# Mutating an antibody against primosomal replication protein N

Target, primosomal replication protein N: MNQRNHFLVEGHLLITDTVRHTPAGIAMIEGWIIHQSEQGEAGLQRKIDCEMPFVALGEICEKLLKTPSKQNIKCKGFLAARSSKYRQSMVLHITAFEYLN

Starting antibody, heavy and light variable domains, each numbered sequentially from its first residue: VH: DVQLQESGPSLVKPSQTLSLTCSVTGDSITNGSWSWIRKFPGNRLEYMGYVYYDGDTQYNPSLKSRISITRDTSKNQYYLDLNSVTTEDTATYYCANGIGRYWGQGTLVTVSA VL: DIVLTQSPATLSVTPGNSVSLSCRASQSVYGLFHWYQQKSHESPRLLIKYADELESGIPSRFSGSGSGTDFTLSINSVETEDFGMYFCQQFLLAPSTFGGGTKLEIK

In silico complex, binder last:
Amino acid sequence: MNQRNHFLVEGHLLITDTVRHTPAGIAMIEGWIIHQSEQGEAGLQRKIDCEMPFVALGEICEKLLKTPSKQNIKCKGFLAARSSKYRQSMVLHITAFEYLN
Amino acid sequence: DVQLQESGPSLVKPSQTLSLTCSVTGDSITNGSWSWIRKFPGNRLEYMGYVYYDGDTQYNPSLKSRISITRDTSKNQYYLDLNSVTTEDTATYYCANGIGRYWGQGTLVTVSA
Amino acid sequence: DIVLTQSPATLSVTPGNSVSLSCRASQSVYGLFHWYQQKSHESPRLLIKYADELESGIPSRFSGSGSGTDFTLSINSVETEDFGMYFCQQFLLAPSTFGGGTKLEIK
Repeated sequence: MNQRNHFLVEGHLLITDTVRHTPAGIAMIEGWIIHQSEQGEAGLQRKIDCEMPFVALGEICEKLLKTPSKQNIKCKGFLAARSSKYRQSMVLHITAFEYLN
Repeated sequence: DVQLQESGPSLVKPSQTLSLTCSVTGDSITNGSWSWIRKFPGNRLEYMGYVYYDGDTQYNPSLKSRISITRDTSKNQYYLDLNSVTTEDTATYYCANGIGRYWGQGTLVTVSA
Repeated sequence: DIVLTQSPATLSVTPGNSVSLSCRASQSVYGLFHWYQQKSHESPRLLIKYADELESGIPSRFSGSGSGTDFTLSINSVETEDFGMYFCQQFLLAPSTFGGGTKLEIK
């Protein structure tokens, strides 16, 4: 059975500036999604201000690297562990995005 | 302003280890990635490998048994070791940052008996 | 390895004319692709990044186009300082690879 894992978040990217490659040799970039929002929770409004780690592989690397600094984007992807050794350390794998106004 | 400079021997004998240093000023080698690239006679460029800001390395598989890229962050230097050289390793060796914006001047290394 | 084939090997041009240089990849590299210039006795110089973004400080007469397998570097109104070698590079798949180069020379 394949469990659902879909994640949407908006923000702008802080990219670590250079491409690296996975063990399989595929281009990968990494960095953080800088996110600010207000969320309703338990009847209250809360300000949320956080930096979410991301990676992106392959084709999408070019498009993300071309994103202007401070450009707000909507990111789609899935959460995964950073590694098998650190299964509680999560990172967003960005698979698609679009610019926001 | 970022500057890179290669240093090391210009002549190496076959079977020896070619060792080069890249000295970086104007940026920390703990940012981004740092590469070694060589240019053979006849203008063929070969990407040899890089060290990433966290110390992880990626090597060209054609060189993997012979190449080592290391660094000393306290000196802001990174290094190339290429062991068991042959005359086919005669080339101009460049260090460069990961995106390829900053390059050293290059150093010609000749491998001959 | 991804092979990049540059053509022509040599391009002779009179200053003031415009030229296009071709680089073809053996499989799609999307836009994970750069162009470099290398003049005699100099280090390579980044011209175009990510297939079509002009690098800061590079004259606007240079432009890049293409995606996937077919890439073009265009020089509008070639100047005397533009003569030299031009290389393409892909970095989608390790090992990163370069094309064989195009020599731009005075006609």

Every structure and every binding effect described here is a computer prediction; nothing was measured in a laboratory.

1. The first design combines heavy Tyr53Lys, light Gly31Asn and light Tyr50Asp. In the starting antibody, which serves as the first reference, heavy Tyr53 (CDR-H2) packs against target Thr16 and hydrogen-bonds to target Glu30. Light Gly31 (CDR-L1) offers a backbone hydrogen bond to Glu62 on a target helix. Light Tyr50 (CDR-L2) lies on Leu65 and Lys66 and makes a backbone hydrogen bond to Lys66. The triple variant shows strongly reduced predicted binding to the target, so the reference stays. The model finds no reliable placement for it, so there are no new contacts to read. Losing two aromatic rings at once may contribute, but the three mutations can't be separated.

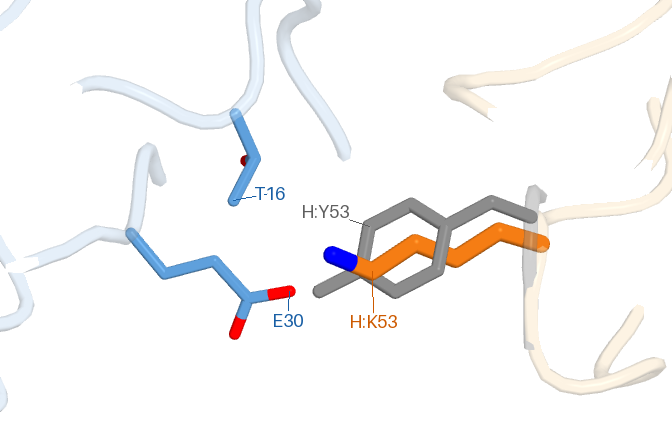
Heavy Tyr53Lys, laid onto the earlier design's pose, near target Thr16 and Glu30; the old side chain is gray, the new one orange and the target's residues blue. Here and below, any dashes link polar atoms that lie close in one sampled model; the text counts only contacts that most of the models share.

2. Next comes light Leu32Tyr alone. Leu32, in CDR-L1, packs on target Cys61 and Glu62, along the helix. Scored against the reference, the variant gets a computed verdict of clearly detrimental, and it is dropped. Again the model settles on no dependable pose. Since this is the only change, the loss belongs to it. Tyrosine is larger and more polar than leucine, and the likely reason is that this spot has little room for the extra bulk.

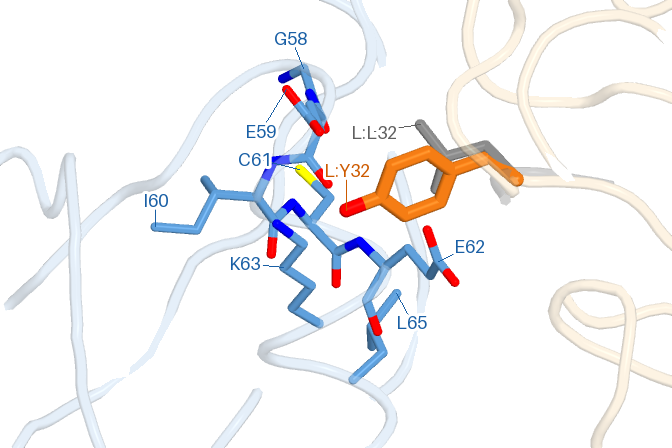
Light Leu32Tyr, laid onto the earlier design's pose, with target Gly58, Glu59, Ile60, Cys61, Glu62, Lys63 and Leu65.

3. This design carries heavy Tyr52Trp, heavy Tyr53Met and light Tyr30Ser. Heavy Tyr52 (CDR-H2) hydrogen-bonds to target Thr16 and to the backbone of Thr18, and packs on Thr18 and Arg20. Heavy Tyr53 touches Thr16 and Glu30 as before, and light Tyr30 (CDR-L1) packs on Glu59. The predicted affinity, set against the reference, comes out ahead, and all three mutations are carried forward. Trp52 now packs on Val19 and Arg20, Met53 keeps Thr16 but loses Glu30, and Ser30 still rests on Glu59. Elsewhere, target Asp17 gains three partners: heavy Ile99 packs on it, heavy Arg101 forms a salt bridge with it, and light Tyr50 hydrogen-bonds to its backbone. Those additions may outweigh the lost hydrogen bonds, though no single mutation can take the credit.

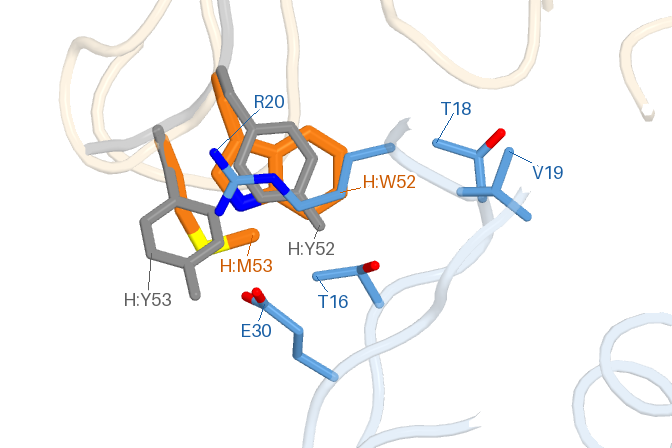
Heavy Tyr52Trp and Tyr53Met with target Thr16, Thr18, Val19, Arg20 and Glu30.

4. Light Phe91Leu is tested on its own. Phe91, in CDR-L3, packs on target Val19, and its backbone hydrogen-bonds to His21. Applied to this binder, the mutation is predicted to be neutral for binding the target, and the reference keeps its phenylalanine. Leu91 makes the same two contacts. That fits simple chemistry: both side chains are hydrophobic, and the hydrogen bond comes from the backbone, which the mutation leaves in place.

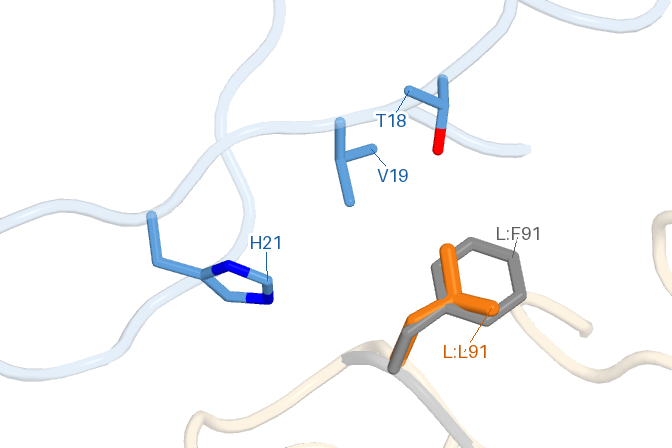
Light Phe91Leu with target Thr18, Val19 and His21.

5. Three neighbors in CDR-L1 change together: light Ser30Arg, Gly31Tyr and Leu32Lys. In the reference, Ser30 packs on target Glu59, Gly31 gives its backbone hydrogen bond to Glu62, and Leu32 packs on Cys61 and Glu62. With all three mutations, the predicted affinity of the binder for the target falls a long way, and the reference stands. No trustworthy pose emerges. Arginine and lysine could in principle attract the acidic Glu59 and Glu62, so charge alone doesn't account for the result. Three larger side chains in a row may simply be too much bulk here.

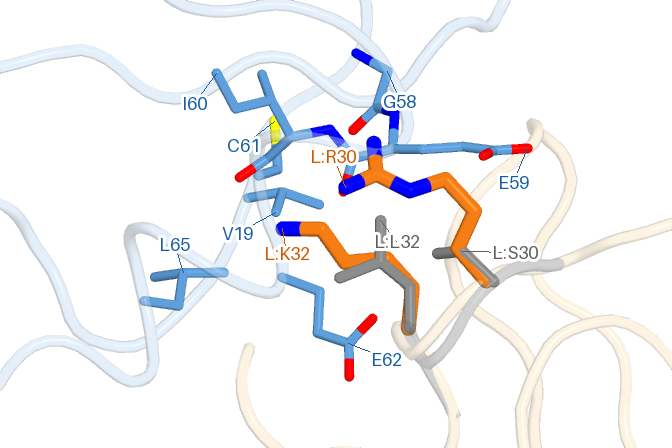
Light Leu32Lys and Ser30Arg, laid onto the earlier design's pose, with target Val19, Gly58, Glu59, Ile60, Cys61, Glu62 and Leu65.

6. Here heavy Tyr50His and Asp54Glu, both in CDR-H2, join light Ala94Gly in CDR-L3. Heavy Tyr50 packs on target Arg20 and hydrogen-bonds to both the backbone and the side chain of His21. Heavy Asp54 forms a salt bridge with Arg20. Light Ala94 packs on His21 and Gly25 and shares a backbone-to-backbone hydrogen bond with Gly25. Carrying these mutations, the binder is expected to attach to the target far less firmly, and none is kept. The model offers no clear pose. Histidine lacks tyrosine's large ring and hydroxyl, a plausible weakness beside Arg20 and His21, but the design doesn't show which mutation matters most.

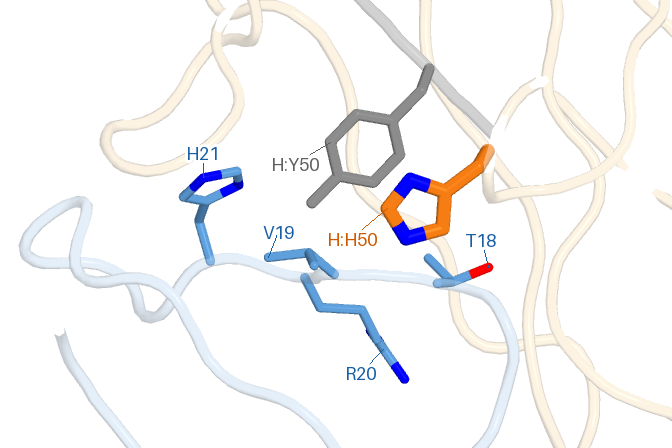
Heavy Tyr50His with target Thr18, Val19, Arg20 and His21.

7. Light Ala94Gly now appears alone, in the same reference, where Ala94 packs on target His21 and Gly25 and pairs with the Gly25 backbone. The variant shows essentially unchanged predicted binding to the target, and the reference keeps alanine. Gly94 loses the packing but holds the backbone hydrogen bond, while heavy Gln58 picks up a hydrogen bond to the backbone of Thr22. Alanine's side chain is a single methyl group, so little surface is lost. This also suggests that Ala94Gly was not the main problem in the previous design.

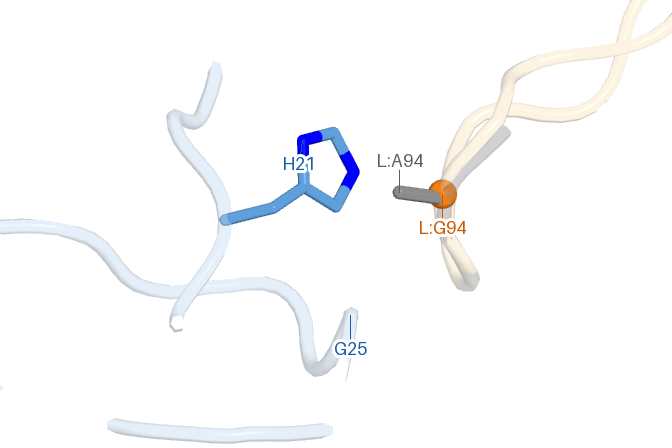
Light Ala94Gly with target His21 and Gly25.

8. This design joins heavy Tyr50Phe, heavy Gly98Met and light Gly31Ala. Heavy Tyr50 has its packing on target Arg20 and its two hydrogen bonds to His21. Heavy Gly98 (CDR-H3) sits near Thr18 with only marginal contact, and light Gly31 hydrogen-bonds to Glu62 through its backbone. Scored against the reference, the variant is predicted to be strongly detrimental and goes no further. No pose is clear enough to interpret. Phenylalanine cannot replace tyrosine's hydroxyl, which may be part of the cause, but the two glycine replacements also add bulk and can't be ruled out.

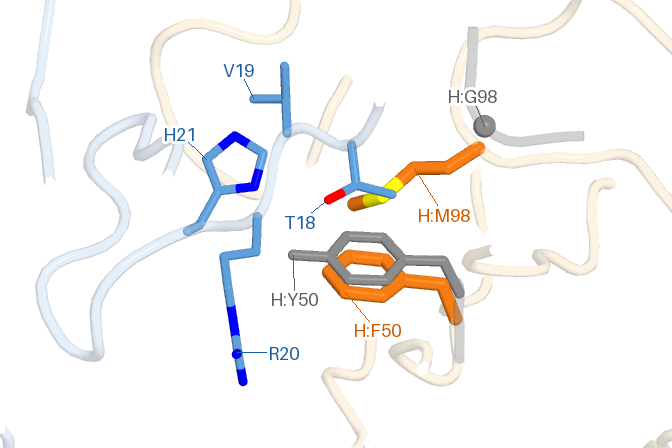
Heavy Tyr50Phe and Gly98Met with target Thr18, Val19, Arg20 and His21.

9. Heavy Tyr50Phe returns, now with heavy Ile99Leu and light Asp52Ser. Ile99, in CDR-H3, packs on target Asp17, and light Asp52, in CDR-L2, forms a salt bridge with Lys66. The predicted affinity, set against the reference, comes out far behind, so the reference is unchanged. This time there is a pose to read. Phe50 still packs on Arg20 but loses both hydrogen bonds to His21. Leu99 only grazes Asp17, the heavy Arg101 salt bridge to Asp17 disappears, and Ser52 has a hydrogen bond to Lys66 in place of the salt bridge. Heavy Gln58 gains a hydrogen bond to the His21 backbone. The lost polar and charged contacts probably add up, with no way to rank them.

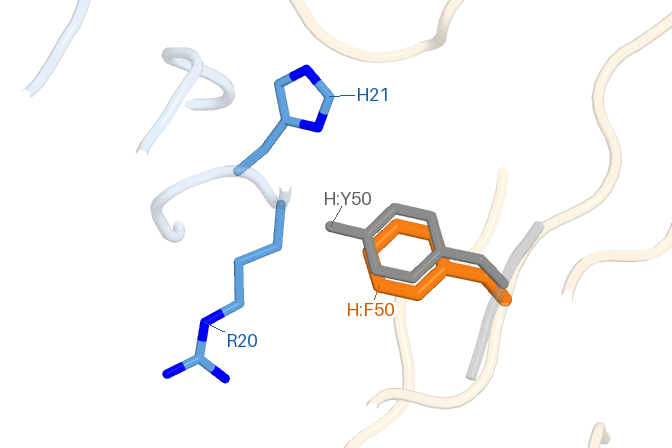
Heavy Tyr50Phe with target Arg20 and His21.

10. Light Ser30Leu, Asp52Asn and Phe91Trp come together. In the reference, Ser30 packs on target Glu59, Asp52 holds its salt bridge with Lys66, and Phe91 packs on Val19 with a backbone hydrogen bond to His21. Applied to this binder, the trio is predicted to be severely detrimental to binding the target, and it is set aside. Leu30 still packs on Glu59, and Trp91 even adds packing on His21. Asn52, however, hardly meets Lys66, and the heavy Ile99 and Arg101 contacts with Asp17 vanish, as does light Leu32's packing on Cys61. Asparagine carries no charge to pair with lysine, which may explain part of the drop.

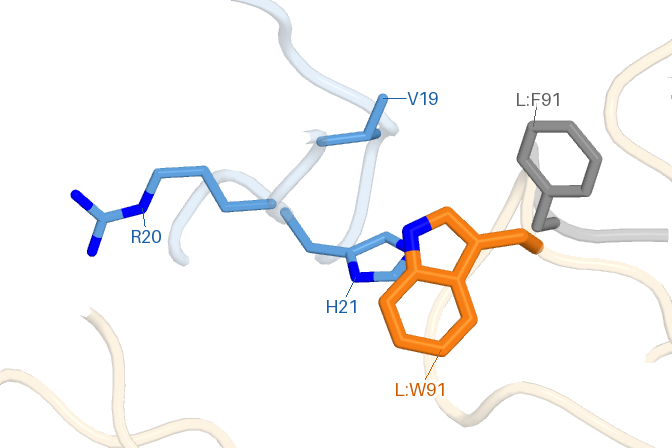
Light Phe91Trp with target Val19, Arg20 and His21.

11. Light Glu53Thr is a lone mutation in CDR-L2. Glu53 packs on target Lys66. With threonine there, the predicted affinity of the binder for the target rises, and the mutation joins the reference. Thr53 has only slight contact with Lys66, while light Ser30 gains a hydrogen bond to Glu62. That new bond may help, but the contacts don't fully explain the gain, since an acidic residue near a lysine would ordinarily look favorable. Light Asp52 still supplies a salt bridge to Lys66.

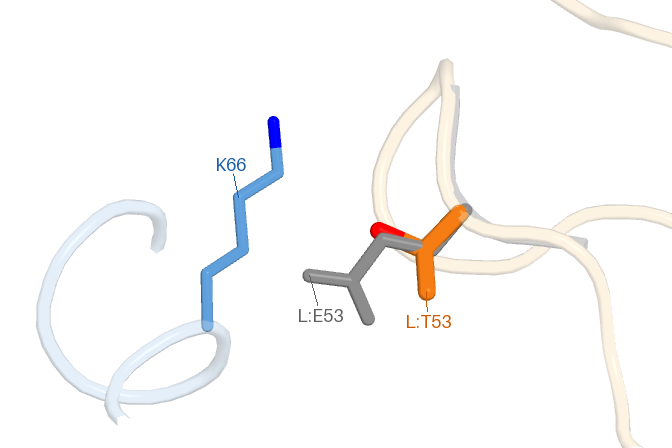
Light Glu53Thr with target Lys66.

12. Light Ala94Tyr revisits the position beside target His21 and Gly25, where alanine packs on both and forms the backbone pairing with Gly25. Carrying tyrosine, the binder is predicted to attach to the target much less firmly, and alanine stays. Tyr94 itself keeps every one of those contacts. The losses lie elsewhere: heavy Tyr50's hydrogen bond to the His21 side chain, heavy Trp52's packing on Thr16, and heavy Ile99's packing on Asp17. Heavy Gln58 gains packing on His21, and light Leu92 on Glu59. The bulky ring may be displacing its neighbors.

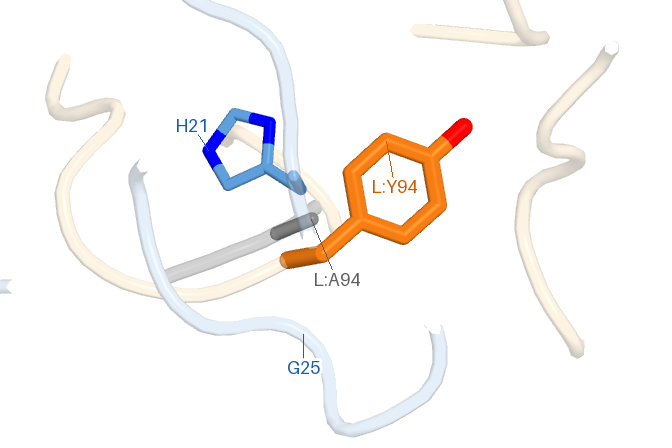
Light Ala94Tyr with target His21 and Gly25.

13. Heavy Asp54Gln and Asp56Ile are combined with light Ala94Gln. Both aspartates, in CDR-H2, form salt bridges with target Arg20, and Ala94 has its usual contacts with His21 and Gly25. The variant shows greatly reduced predicted binding to the target, and the reference holds. Gln54 and Ile56 make no lasting contact with the target, while Gln94 keeps alanine's contacts. Heavy Trp52 also loses Val19, Ile99 and Arg101 both lose Asp17, and Gln58 packs on His21. Neither replacement carries the negative charge that pairs with Arg20, which is a likely reason, though Ala94Gln may contribute.

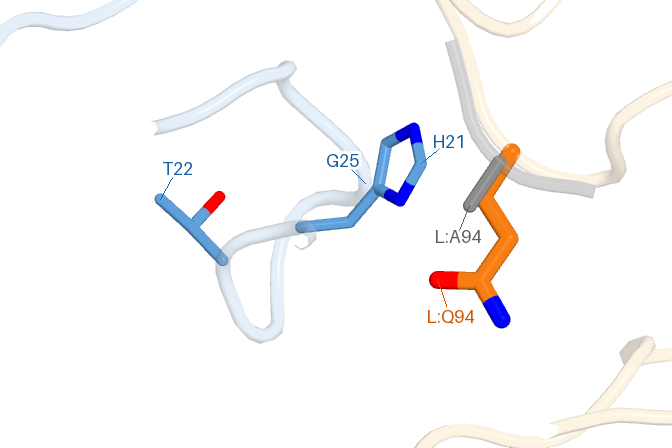
Light Ala94Gln with target His21, Thr22 and Gly25.

14. This design has heavy Tyr50Gln, heavy Ile99Asn and light Asp52Glu. The old residues cover target Arg20 and His21, Asp17, and Lys66 respectively. Scored against the reference, it earns a predicted verdict of heavily detrimental and is discarded. Gln50 has only faint contact with Val19 and Arg20. Asn99 packs on Asp17 and hydrogen-bonds to it, and Glu52 keeps the Lys66 salt bridge but comes close to Glu62, which has the same charge. Heavy Gln58 gains contacts with His21 and heavy Gly98 a backbone hydrogen bond to Thr18, while Arg101's salt bridge and light Tyr50's backbone hydrogen bond are lost. Replacing an aromatic ring with glutamine is a probable factor, but not an isolated one.

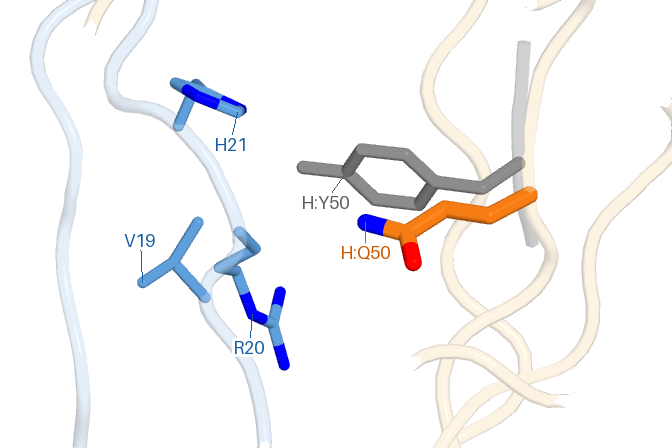
Heavy Tyr50Gln with target Val19, Arg20 and His21.

15. Heavy Ile99Val is a small change made alone. Ile99 packs on target Asp17 from CDR-H3. The predicted affinity, set against the reference, comes out far behind, and isoleucine remains. Val99 has no steady contact with the target. Heavy Tyr50 loses its hydrogen bond to the His21 side chain, light Ser30 its bond to Glu62, and light Tyr50 its bond to the Asp17 backbone. Heavy Trp52 gains packing on Glu30, and Gln58 on His21. Valine is one carbon smaller, perhaps just too short to reach Asp17, yet the size of the drop is surprising for so modest a change.

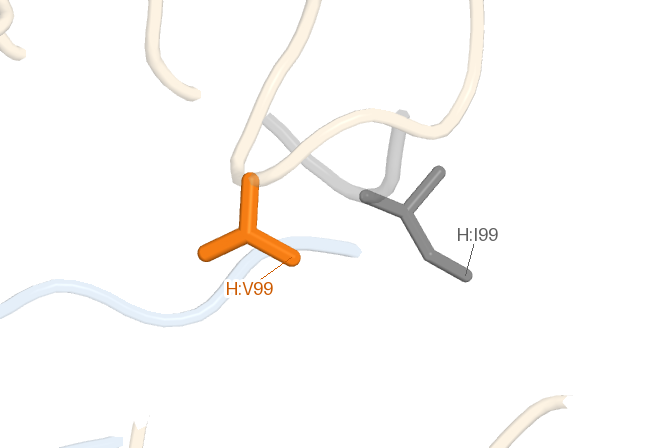
Heavy Ile99Val, with the old binder laid onto the new pose; no target residue is close enough to be drawn.

16. Heavy Trp52Leu and Asp54Glu are paired with light Thr53Ser. In the reference, Trp52 spreads over target Thr16, Thr18, Val19 and Arg20, Asp54 holds Arg20, and Thr53 lies at the edge of Lys66. Applied to this binder, the set is predicted to be markedly detrimental to binding the target, and nothing is carried forward. Leu52 packs only on Arg20. Glu54 preserves its salt bridge, but heavy Asp56 loses its own, and light Tyr50 loses the Asp17 backbone. Ser53 is as marginal as threonine was. Leucine's smaller surface is the likeliest contributor, though the mutations were not separated.

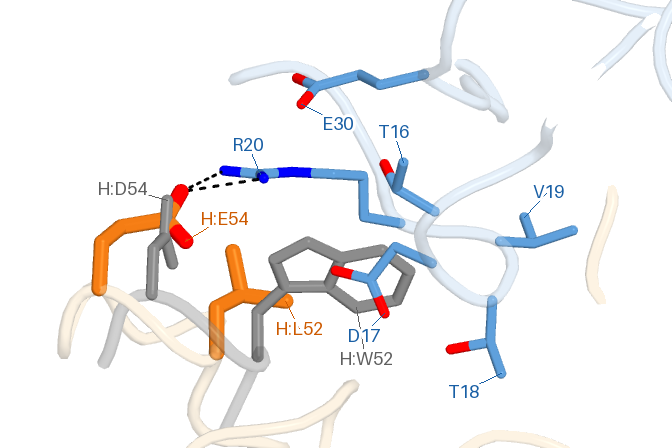
Heavy Trp52Leu and Asp54Glu with target Thr16, Asp17, Thr18, Val19, Arg20 and Glu30.

17. Heavy Gln58Leu, light Leu92Phe and light Leu93Gln arrive together. Heavy Gln58 (CDR-H2) has slight contact with target His21 and Thr22. Light Leu92 (CDR-L3) packs on Gly58 and shares a backbone-to-backbone hydrogen bond with Ala27, and light Leu93 lies loosely near His21, Gly25 and Ile26. With these mutations, the predicted affinity of the binder for the target rises, and all three enter the reference. Leu58 now packs on His21, and Phe92 keeps its old contacts while adding Glu59. Gln93 remains peripheral, and light Ser30 gives up its hydrogen bond to Glu62. The added nonpolar surface probably helps, but the credit is shared.

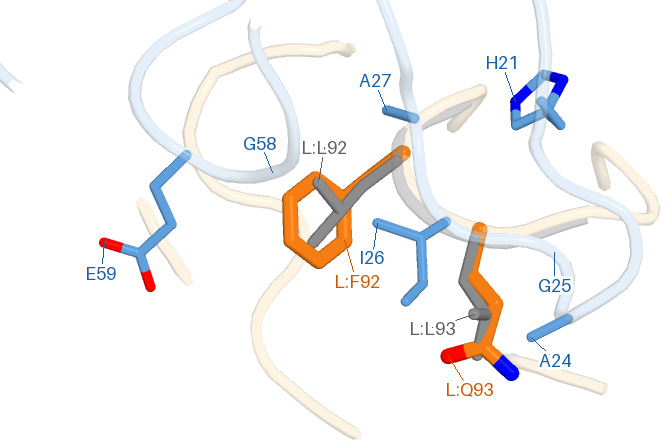
Light Leu92Phe and Leu93Gln with target His21, Ala24, Gly25, Ile26, Ala27, Gly58 and Glu59.

18. The last design combines heavy Arg101Tyr with light Tyr50Asp and Thr53Tyr. Heavy Arg101 (CDR-H3) forms a salt bridge with target Asp17. Light Tyr50 hydrogen-bonds to the Asp17 backbone, packs on Leu65 and Lys66, and bonds to Lys66 through its own backbone. Thr53 scarcely meets Lys66. Carrying these mutations, the binder is predicted to attach to the target far less firmly, and the reference survives. Tyr101 hydrogen-bonds to the Asp17 backbone and packs on Thr18, but the salt bridge is gone. Asp50 keeps Leu65 and the backbone bond, losing the rest; Tyr53 finds no steady contact. Ser30 regains Glu62, while Ile99 loses Asp17. Weaker hold on Asp17 is a plausible shared cause.

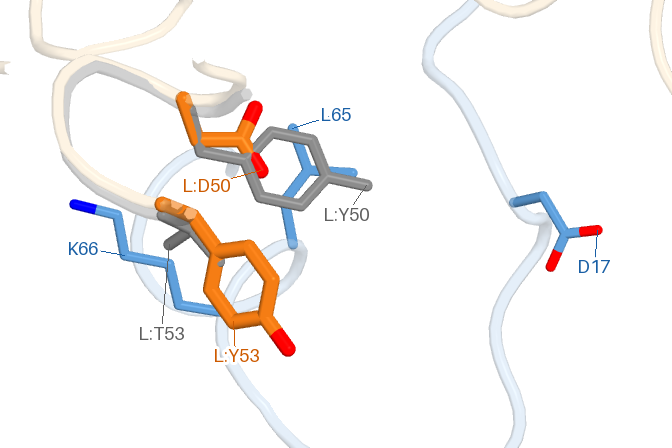
Light Tyr50Asp and Thr53Tyr with target Asp17, Leu65 and Lys66.

The best design overall is therefore the one from the seventeenth paragraph, predicted to bind far better than the starting antibody. It carries heavy Tyr52Trp, Tyr53Met and Gln58Leu, and light Tyr30Ser, Glu53Thr, Leu92Phe and Leu93Gln.

Final antibody, heavy and light variable domains: VH: DVQLQESGPSLVKPSQTLSLTCSVTGDSITNGSWSWIRKFPGNRLEYMGYVWMDGDTLYNPSLKSRISITRDTSKNQYYLDLNSVTTEDTATYYCANGIGRYWGQGTLVTVSA VL: DIVLTQSPATLSVTPGNSVSLSCRASQSVSGLFHWYQQKSHESPRLLIKYADTLESGIPSRFSGSGSGTDFTLSINSVETEDFGMYFCQQFFQAPSTFGGGTKLEIK

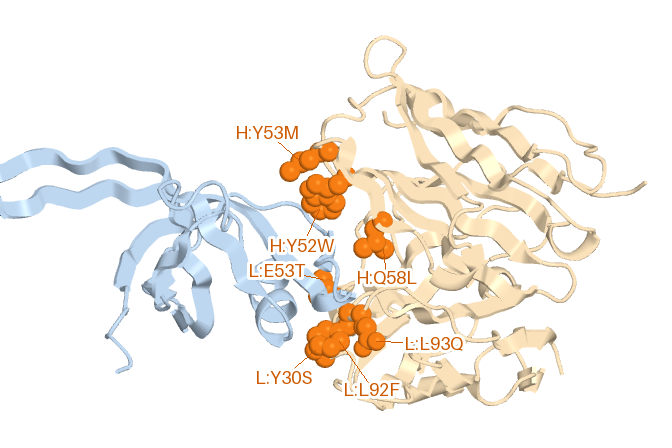
The whole final complex, with the target in pale blue, the binder in pale orange, and the side chains that differ from the start as orange spheres.

What does this target want from a binder? On the heavy chain, the predictions favor tyrosine at position 50, over target Arg20 and His21. Designs with histidine, phenylalanine or glutamine there all fared far worse, though always alongside other mutations. They also favor a broad aromatic residue at 52, and aspartates at 54 and 56 to meet the positive charge of Arg20. Asp17 is best served by isoleucine at 99 and arginine at 101. The evidence is firmest for isoleucine, since valine alone was costly.

On the light chain, leucine at 32 suits the helix around Cys61 and Glu62, and tyrosine alone was costly there. Glycine at 31, tyrosine at 50 and aspartate at 52 look worth keeping, but they were only ever replaced in combinations. Position 91 accepts phenylalanine or leucine. Position 94 wants to stay small: glycine was neutral and tyrosine harmful. Threonine at 53 is favored over glutamate, for reasons the contacts leave partly open. Leucine at heavy 58 and phenylalanine at light 92 came in together, so their separate value is unknown.

What the predictions advise against is bulk at light 32 and 94, loss of negative charge facing Arg20 and Lys66, and disturbance of the contacts around Asp17. Several of the poorer designs kept good contacts at the mutated position yet lost them elsewhere, so a mutation is best judged by the whole interface.